The target is a DUF192 domain-containing protein from Pseudomonadota. Its site is a stretch of strands bearing several hydrophobic side chains, bordered by polar loops and part of a helix.

Target sequence: MRLKHLGIIFLSIYSAFGFAEIDCAEDYSYDKNSKSCVKFLTSDSDRKKGLMFKKELKPNHELHFLWKNEQLRCMWMKNTSIPIDILFIDQDKELVLEKGIPYSKERICHEAIIVVEANRGELSKKFGLNYQ

Starting nanobody (VHH): QVQLQESGGGLVQAGGSLRLSCAASGSNFNYSTLGWYRQAPGKLRELVAAIFSNDRLFYADSVKGRFTISRDNAKNTVYLQMNSLKAEDTAVYYCNAVAFGTNRIQWYWGQGTQVTVSS

All structures and binding outcomes here are predictions, with no measurements behind them. Numbering is sequential along each chain and follows no antibody scheme. Each mutant is built from and compared with the incumbent, the best design so far.

For p.Ser53Ala in CDR2 with p.Asn103Asp and p.Ile105Asp in CDR3, the model expects binding to fall sharply. Binder Ser53 and Asn103 only graze the target, but Ile105 nestles against the target's Ile89, Leu95 and Phe127. The mutant cannot be placed reliably. Burying a carboxylate in that greasy patch is a plausible cause, though the mutations are not separated.

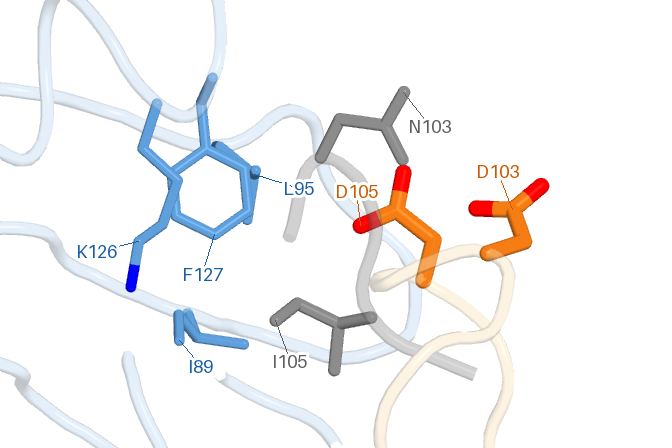
Mutations p.Ile105Asp and p.Asn103Asp are overlaid on the incumbent's pose near target Ile89, Leu95, Lys126 and Phe127, with old side chains gray, new ones orange and target residues blue. In every panel, a dashed line is a polar contact in that particular model; only those that persist from model to model count as bonds in the text.

The CDR3 mutation p.Thr102Val is predicted to be roughly binding-neutral and is not kept. Threonine and the similarly shaped valine both rest against target Lys35, suggesting that the hydroxyl contributes little.

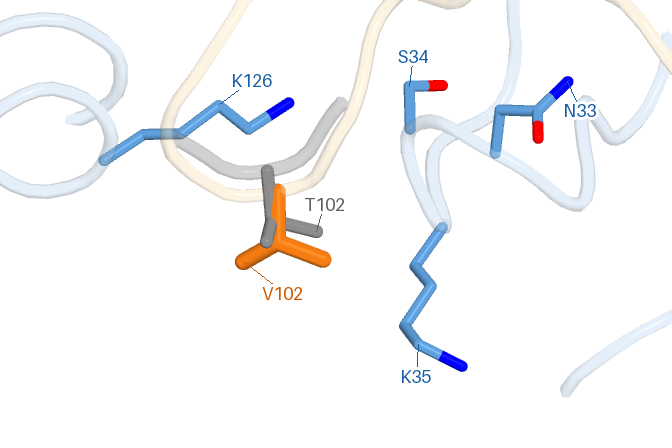
Mutation p.Thr102Val appears beside target Asn33, Ser34, Lys35 and Lys126.

With p.Phe58Ile in CDR2 and p.Gly101Ala and p.Thr102Asp in CDR3, modelled affinity sinks far below the incumbent's. Originally, binder Phe58 leans on target Thr42 and binder Thr102 on target Lys35, while the glycine makes only glancing contact. No dependable pose emerges, so the contacts cannot identify the damaging change.

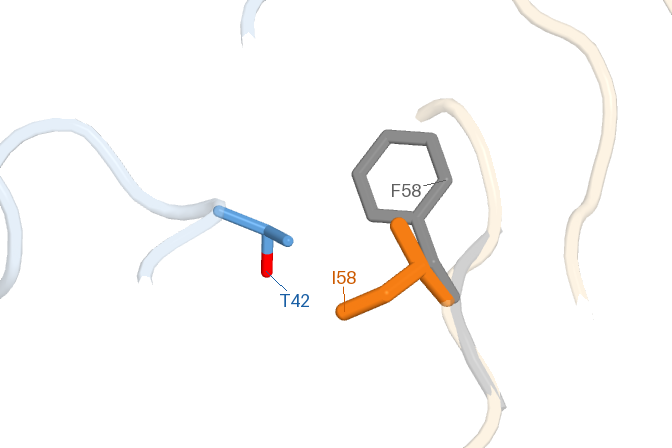
Mutation p.Phe58Ile is overlaid on the incumbent's pose beside target Thr42.

Should p.Ser32Lys in CDR1 join p.Phe52Tyr and p.Phe58Arg in CDR2, recognition is expected to deteriorate badly. Binder Ser32 hydrogen-bonds to target Asp31, and binder Phe52 lies across target Phe40, Thr42 and Leu66. The mutant's placement is uncertain. Lysine might attract the aspartate yet be too long for serine's space, and both phenylalanine replacements add polarity to packed surfaces.

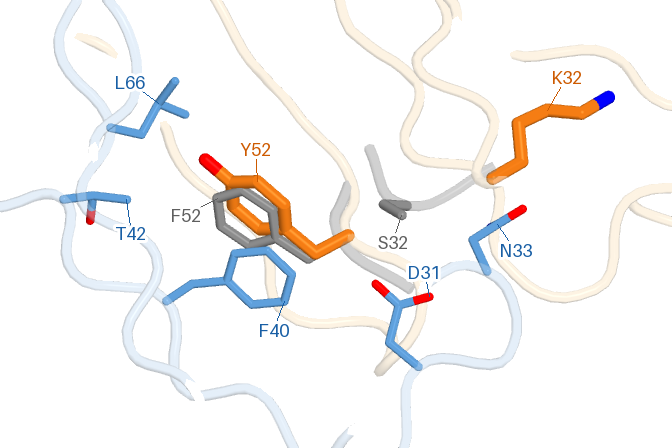
Mutations p.Phe52Tyr and p.Ser32Lys are overlaid on the incumbent's pose near target Asp31, Asn33, Phe40, Thr42 and Leu66.

The computed verdict on p.Ser53Asp is greatly reduced binding. This CDR2 serine merely brushes target Asp31 and Phe40, yet changing it alone leaves no convincing pose. Repulsion between the new carboxylate and target Asp31 is a reasonable inference: even a lightly engaged position can be constrained by its neighbours.

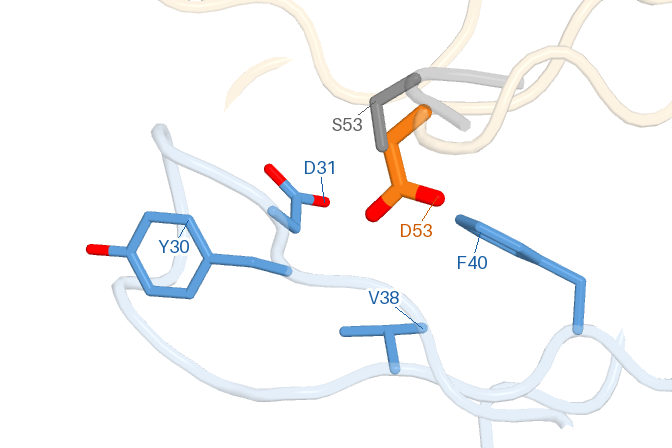
Mutation p.Ser53Asp is overlaid on the incumbent's pose near target Tyr30, Asp31, Val38 and Phe40.

For p.Tyr31Phe, p.Phe52Tyr, p.Phe100Trp and p.Gly101Arg, spanning all the CDRs, the model expects binding to drop steeply. Binder Tyr31 is peripheral, but Phe100 in CDR3 presses against target His64 and Ile114 and hydrogen-bonds, backbone to backbone, with target Ser34. Enlarging both it and the adjacent glycine may crowd the loop, although no reliable structure confirms this.

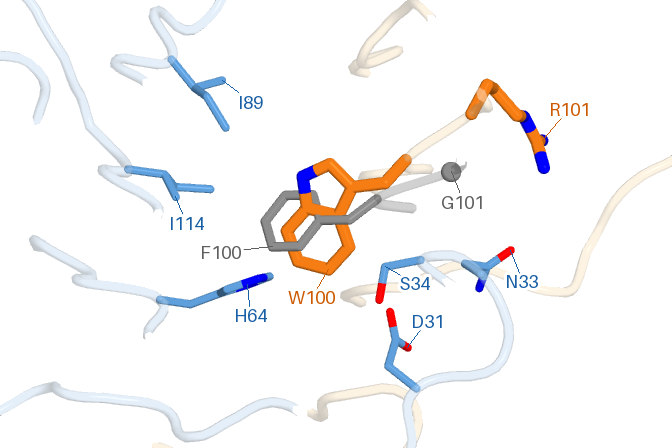
Mutations p.Phe100Trp and p.Gly101Arg appear with target Asn33, Ser34, His64, Ile89 and Ile114.

Combining p.Ser32Lys, p.Phe58Met and p.Arg104Asn is a large predicted loss for binding. Binder Arg104 in CDR3 scarcely reaches target Phe127, so suspicion falls more on disturbing the serine's bond to target Asp31 or the ring's contact with target Thr42. Without a trustworthy pose, the cause stays open.

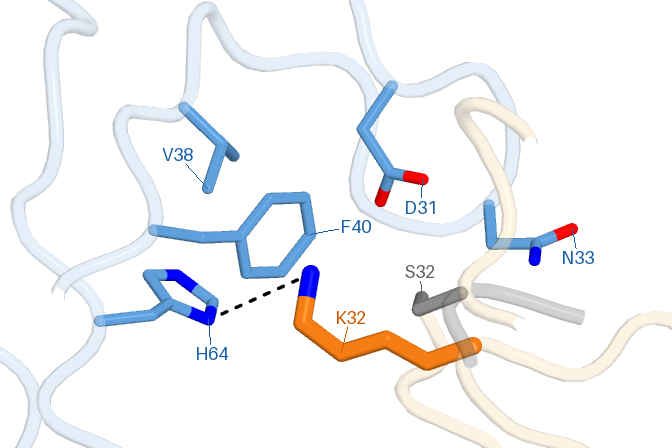
Mutation p.Ser32Lys appears among target Asp31, Asn33, Val38, Phe40 and His64.

The mutant carrying p.Phe52Tyr, p.Phe100Tyr, p.Gly101Lys and p.Ile105Ala has a computed affinity far below the incumbent's. It finds no settled orientation. The tyrosines bring hydroxyls to rings that meet target Phe40 and Ile114, lysine adds bulk and charge, and alanine probably leaves a gap beside target Ile89 and Phe127. Any of these could contribute.

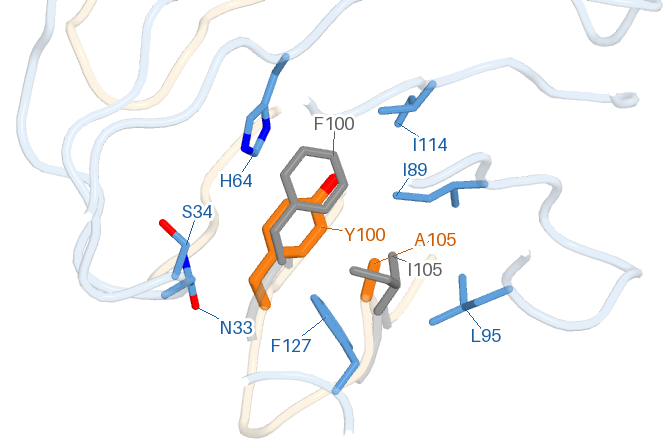
Mutations p.Phe100Tyr and p.Ile105Ala are overlaid on the incumbent's pose near target His64, Ile89, Leu95, Ile114 and Phe127.

Should p.Gly101Leu be made in CDR3, recognition is predicted to improve, and this mutant becomes the incumbent. Glycine skims target Asn33, Ser34, Lys126 and Phe127, whereas leucine skims only Asn33 and Ser34. The gains appear next door: binder Phe100 now reaches target Val116, and binder Thr102 meets target Ser34. Replacing flexible glycine may steady the loop and seat its neighbours better, although alanine, arginine and lysine did not rescue their respective combinations.

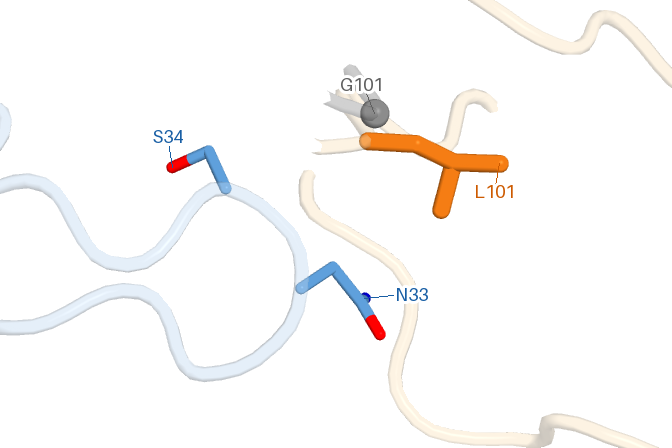
Mutation p.Gly101Leu appears beside target Asn33 and Ser34.

The modelled verdict on p.Tyr31Ser, p.Phe52His, p.Phe100Asn and p.Trp107Tyr is much weaker binding. Binder Trp107 in CDR3 covers target Gln91, Ile113 and Ile114, extending the packing supplied by the phenylalanines. Making all these side chains smaller or more polar probably removes too much hydrophobic surface, and no credible complex results.

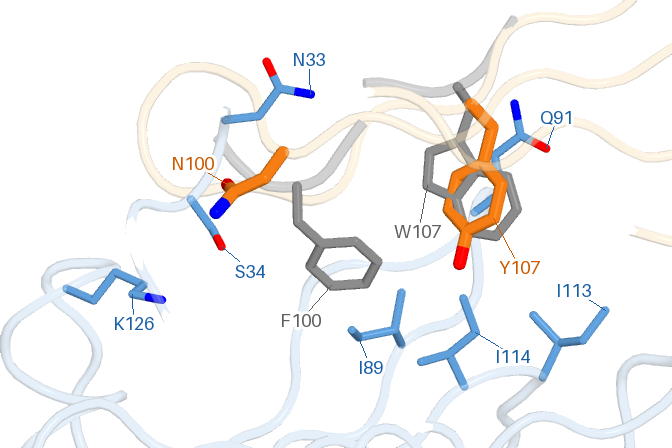
Mutations p.Phe100Asn and p.Trp107Tyr are overlaid on the incumbent's pose near target Ser34, Ile89, Gln91, Ile113 and Ile114.

For p.Phe100His alone, the model expects binding to fall heavily. The incumbent's phenyl ring sits among target His64, Ile89, Ile114 and Val116, while the mutant has no assured placement. Histidine is aromatic but smaller and more polar, so this pocket seems to demand a well-fitted nonpolar ring.

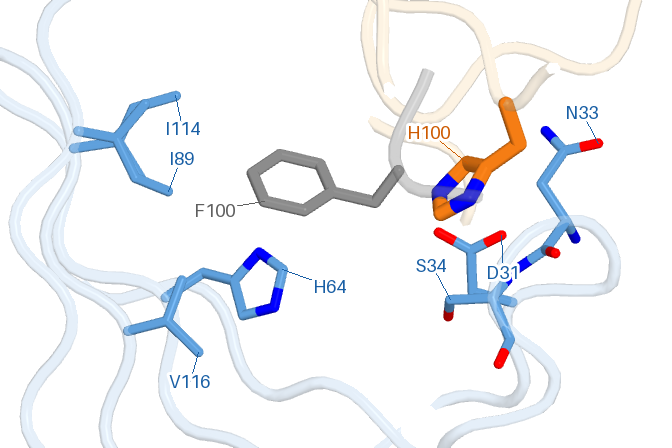
Mutation p.Phe100His is overlaid on the incumbent's pose among target His64, Ile89, Ile114 and Val116.

Together, p.Thr33Ile in CDR1 and p.Asn103Gly, p.Arg104Lys and p.Ile105Val in CDR3 are a predicted gain for binding, and all enter the incumbent. Binder Ile33 settles against target Phe40, which threonine hardly reached. Binder Gly103 gains a backbone-to-backbone hydrogen bond with target Lys126, perhaps through glycine's conformational freedom, and binder Lys104 stays peripheral. The valine keeps target Ile89 and Phe127 but gives up Leu95. Elsewhere, binder Phe100 releases target Val116, and binder Thr102 releases target Ser34 and Lys35. No single mutation can claim the net benefit.

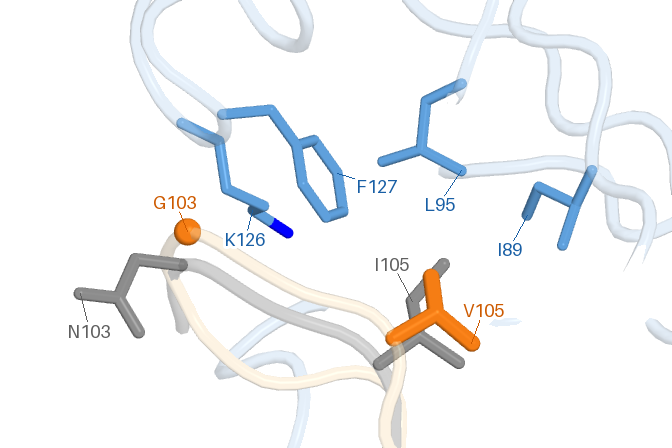
Mutations p.Ile105Val and p.Asn103Gly appear with target Ile89, Leu95, Lys126 and Phe127.

With p.Asn30Asp and p.Ser32Thr in CDR1 and p.Trp107Phe in CDR3, predicted affinity rises above the incumbent's, and all are carried forward. Where asparagine made passing contact, binder Asp30 lies against target Lys32, a complementary charge, and forms a backbone hydrogen bond with target Asn33. Binder Thr32 keeps the bond to target Asp31, adds one to Asn33 and, with its extra methyl, fits against Asp31 and Phe40. Binder Phe107 retains tryptophan's partners and adds target Ile89.

Neighbours adjust too. Binder Ser53 now hydrogen-bonds to target Asp31, and binder Phe100 gains packing with target Ser34 and Val116. Binder Ile33 and Leu101 ease away from target Phe40 and Asn33, respectively. Credit again belongs to the group.

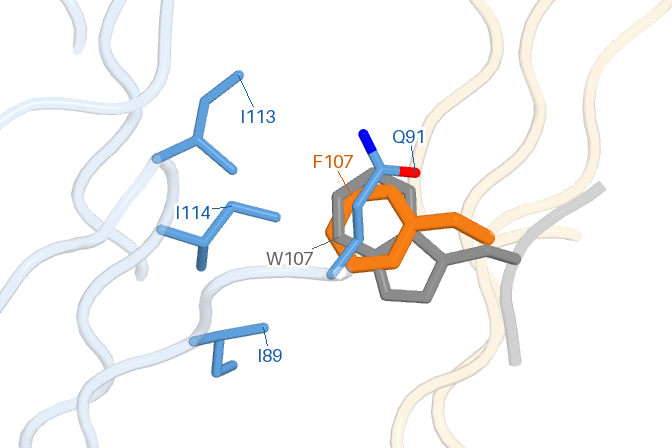
Mutation p.Trp107Phe appears among target Ile89, Gln91, Ile113 and Ile114.

The computed verdict on p.Thr32Asn, p.Phe100Ile and p.Gly103Ser is severely reduced binding. Binder Asn32 preserves the hydrogen bonds but loses threonine's fit against target Asp31 and Phe40. Binder Ile100 keeps target His64 and Ile114 but no longer packs against Ser34, Ile89 or Val116. At binder position 103, glycine by now only grazes the target helix, as does serine. Lost packing plausibly outweighs new contacts from binder Leu101 and Thr102 to target Asn33 and Lys35.

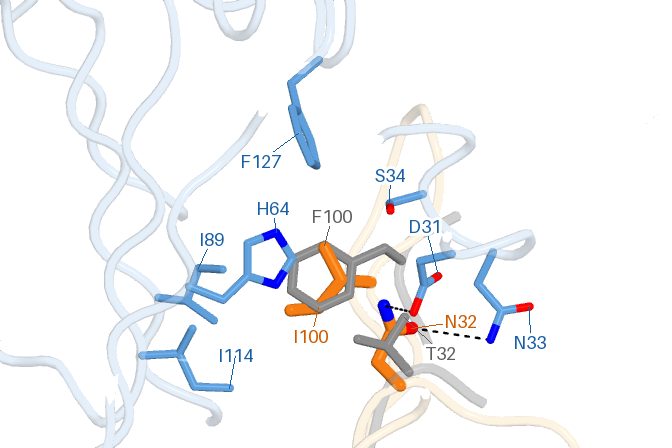
Mutations p.Phe100Ile and p.Thr32Asn appear with target Asp31, Asn33, Ser34, His64, Ile89 and Ile114.

For p.Arg56Glu in CDR2, the model expects binding to hold about level, so the incumbent stays. Arginine has no persistent target partner and glutamate only brushes target Phe40, which probably explains why reversing the charge matters so little.

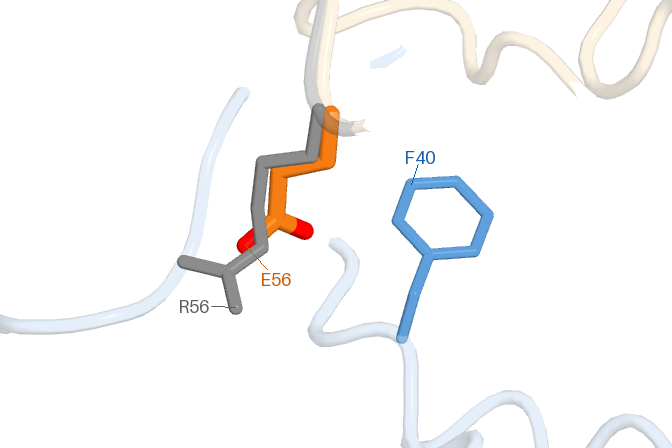
Mutation p.Arg56Glu appears beside target Phe40.

The best design overall carries p.Asn30Asp, p.Ser32Thr, p.Thr33Ile, p.Gly101Leu, p.Asn103Gly, p.Arg104Lys, p.Ile105Val and p.Trp107Phe. Its interface is modelled confidently, and it is predicted to bind far better than the starting nanobody.

Final sequence: QVQLQESGGGLVQAGGSLRLSCAASGSNFDYTILGWYRQAPGKLRELVAAIFSNDRLFYADSVKGRFTISRDNAKNTVYLQMNSLKAEDTAVYYCNAVAFLTGKVQFYWGQGTQVTVSS

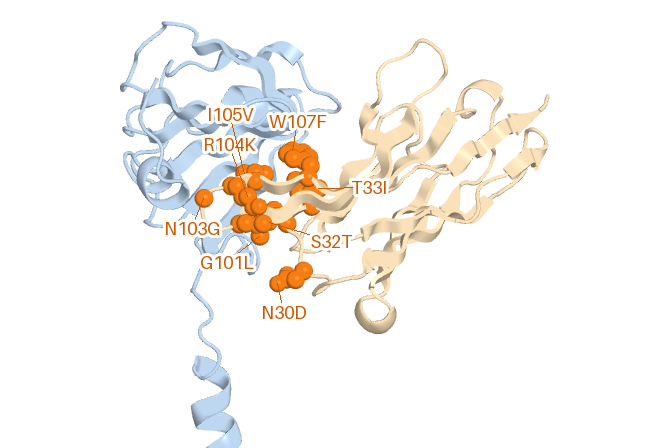
The whole final complex shows the target in pale blue and the binder in pale orange, with side chains that differ from the start as orange spheres.

The predictions favor a binder that covers the target's strands with well-fitted nonpolar side chains. Binder Phe100 is the clearest case: every mutant replacing it fares far worse, though only histidine is tested alone. Binder Phe52, Phe58, Val105 and Phe107 extend that surface, with isoleucine at 105 and tryptophan at 107 also accommodated, and leucine is preferred to glycine at 101. The framework supplies contacts that no mutant probes: binder Tyr37 meets target Ile113, binder Leu47 meets target Leu66 and Lys68, binder Glu46 forms a salt bridge with that lysine, and binder Trp109 hydrogen-bonds to target Gln91.

Along the target's polar Asp31 to Asn33 edge, the predictions favor compact hydrogen-bonding residues, namely binder Asp30, Thr32 and Ser53. They argue directly against aspartate at binder position 53. From combined mutations only, they also caution against lysine or asparagine at 32, more polar rings at 52, losing the ring at 58, and aspartate or alanine at 105.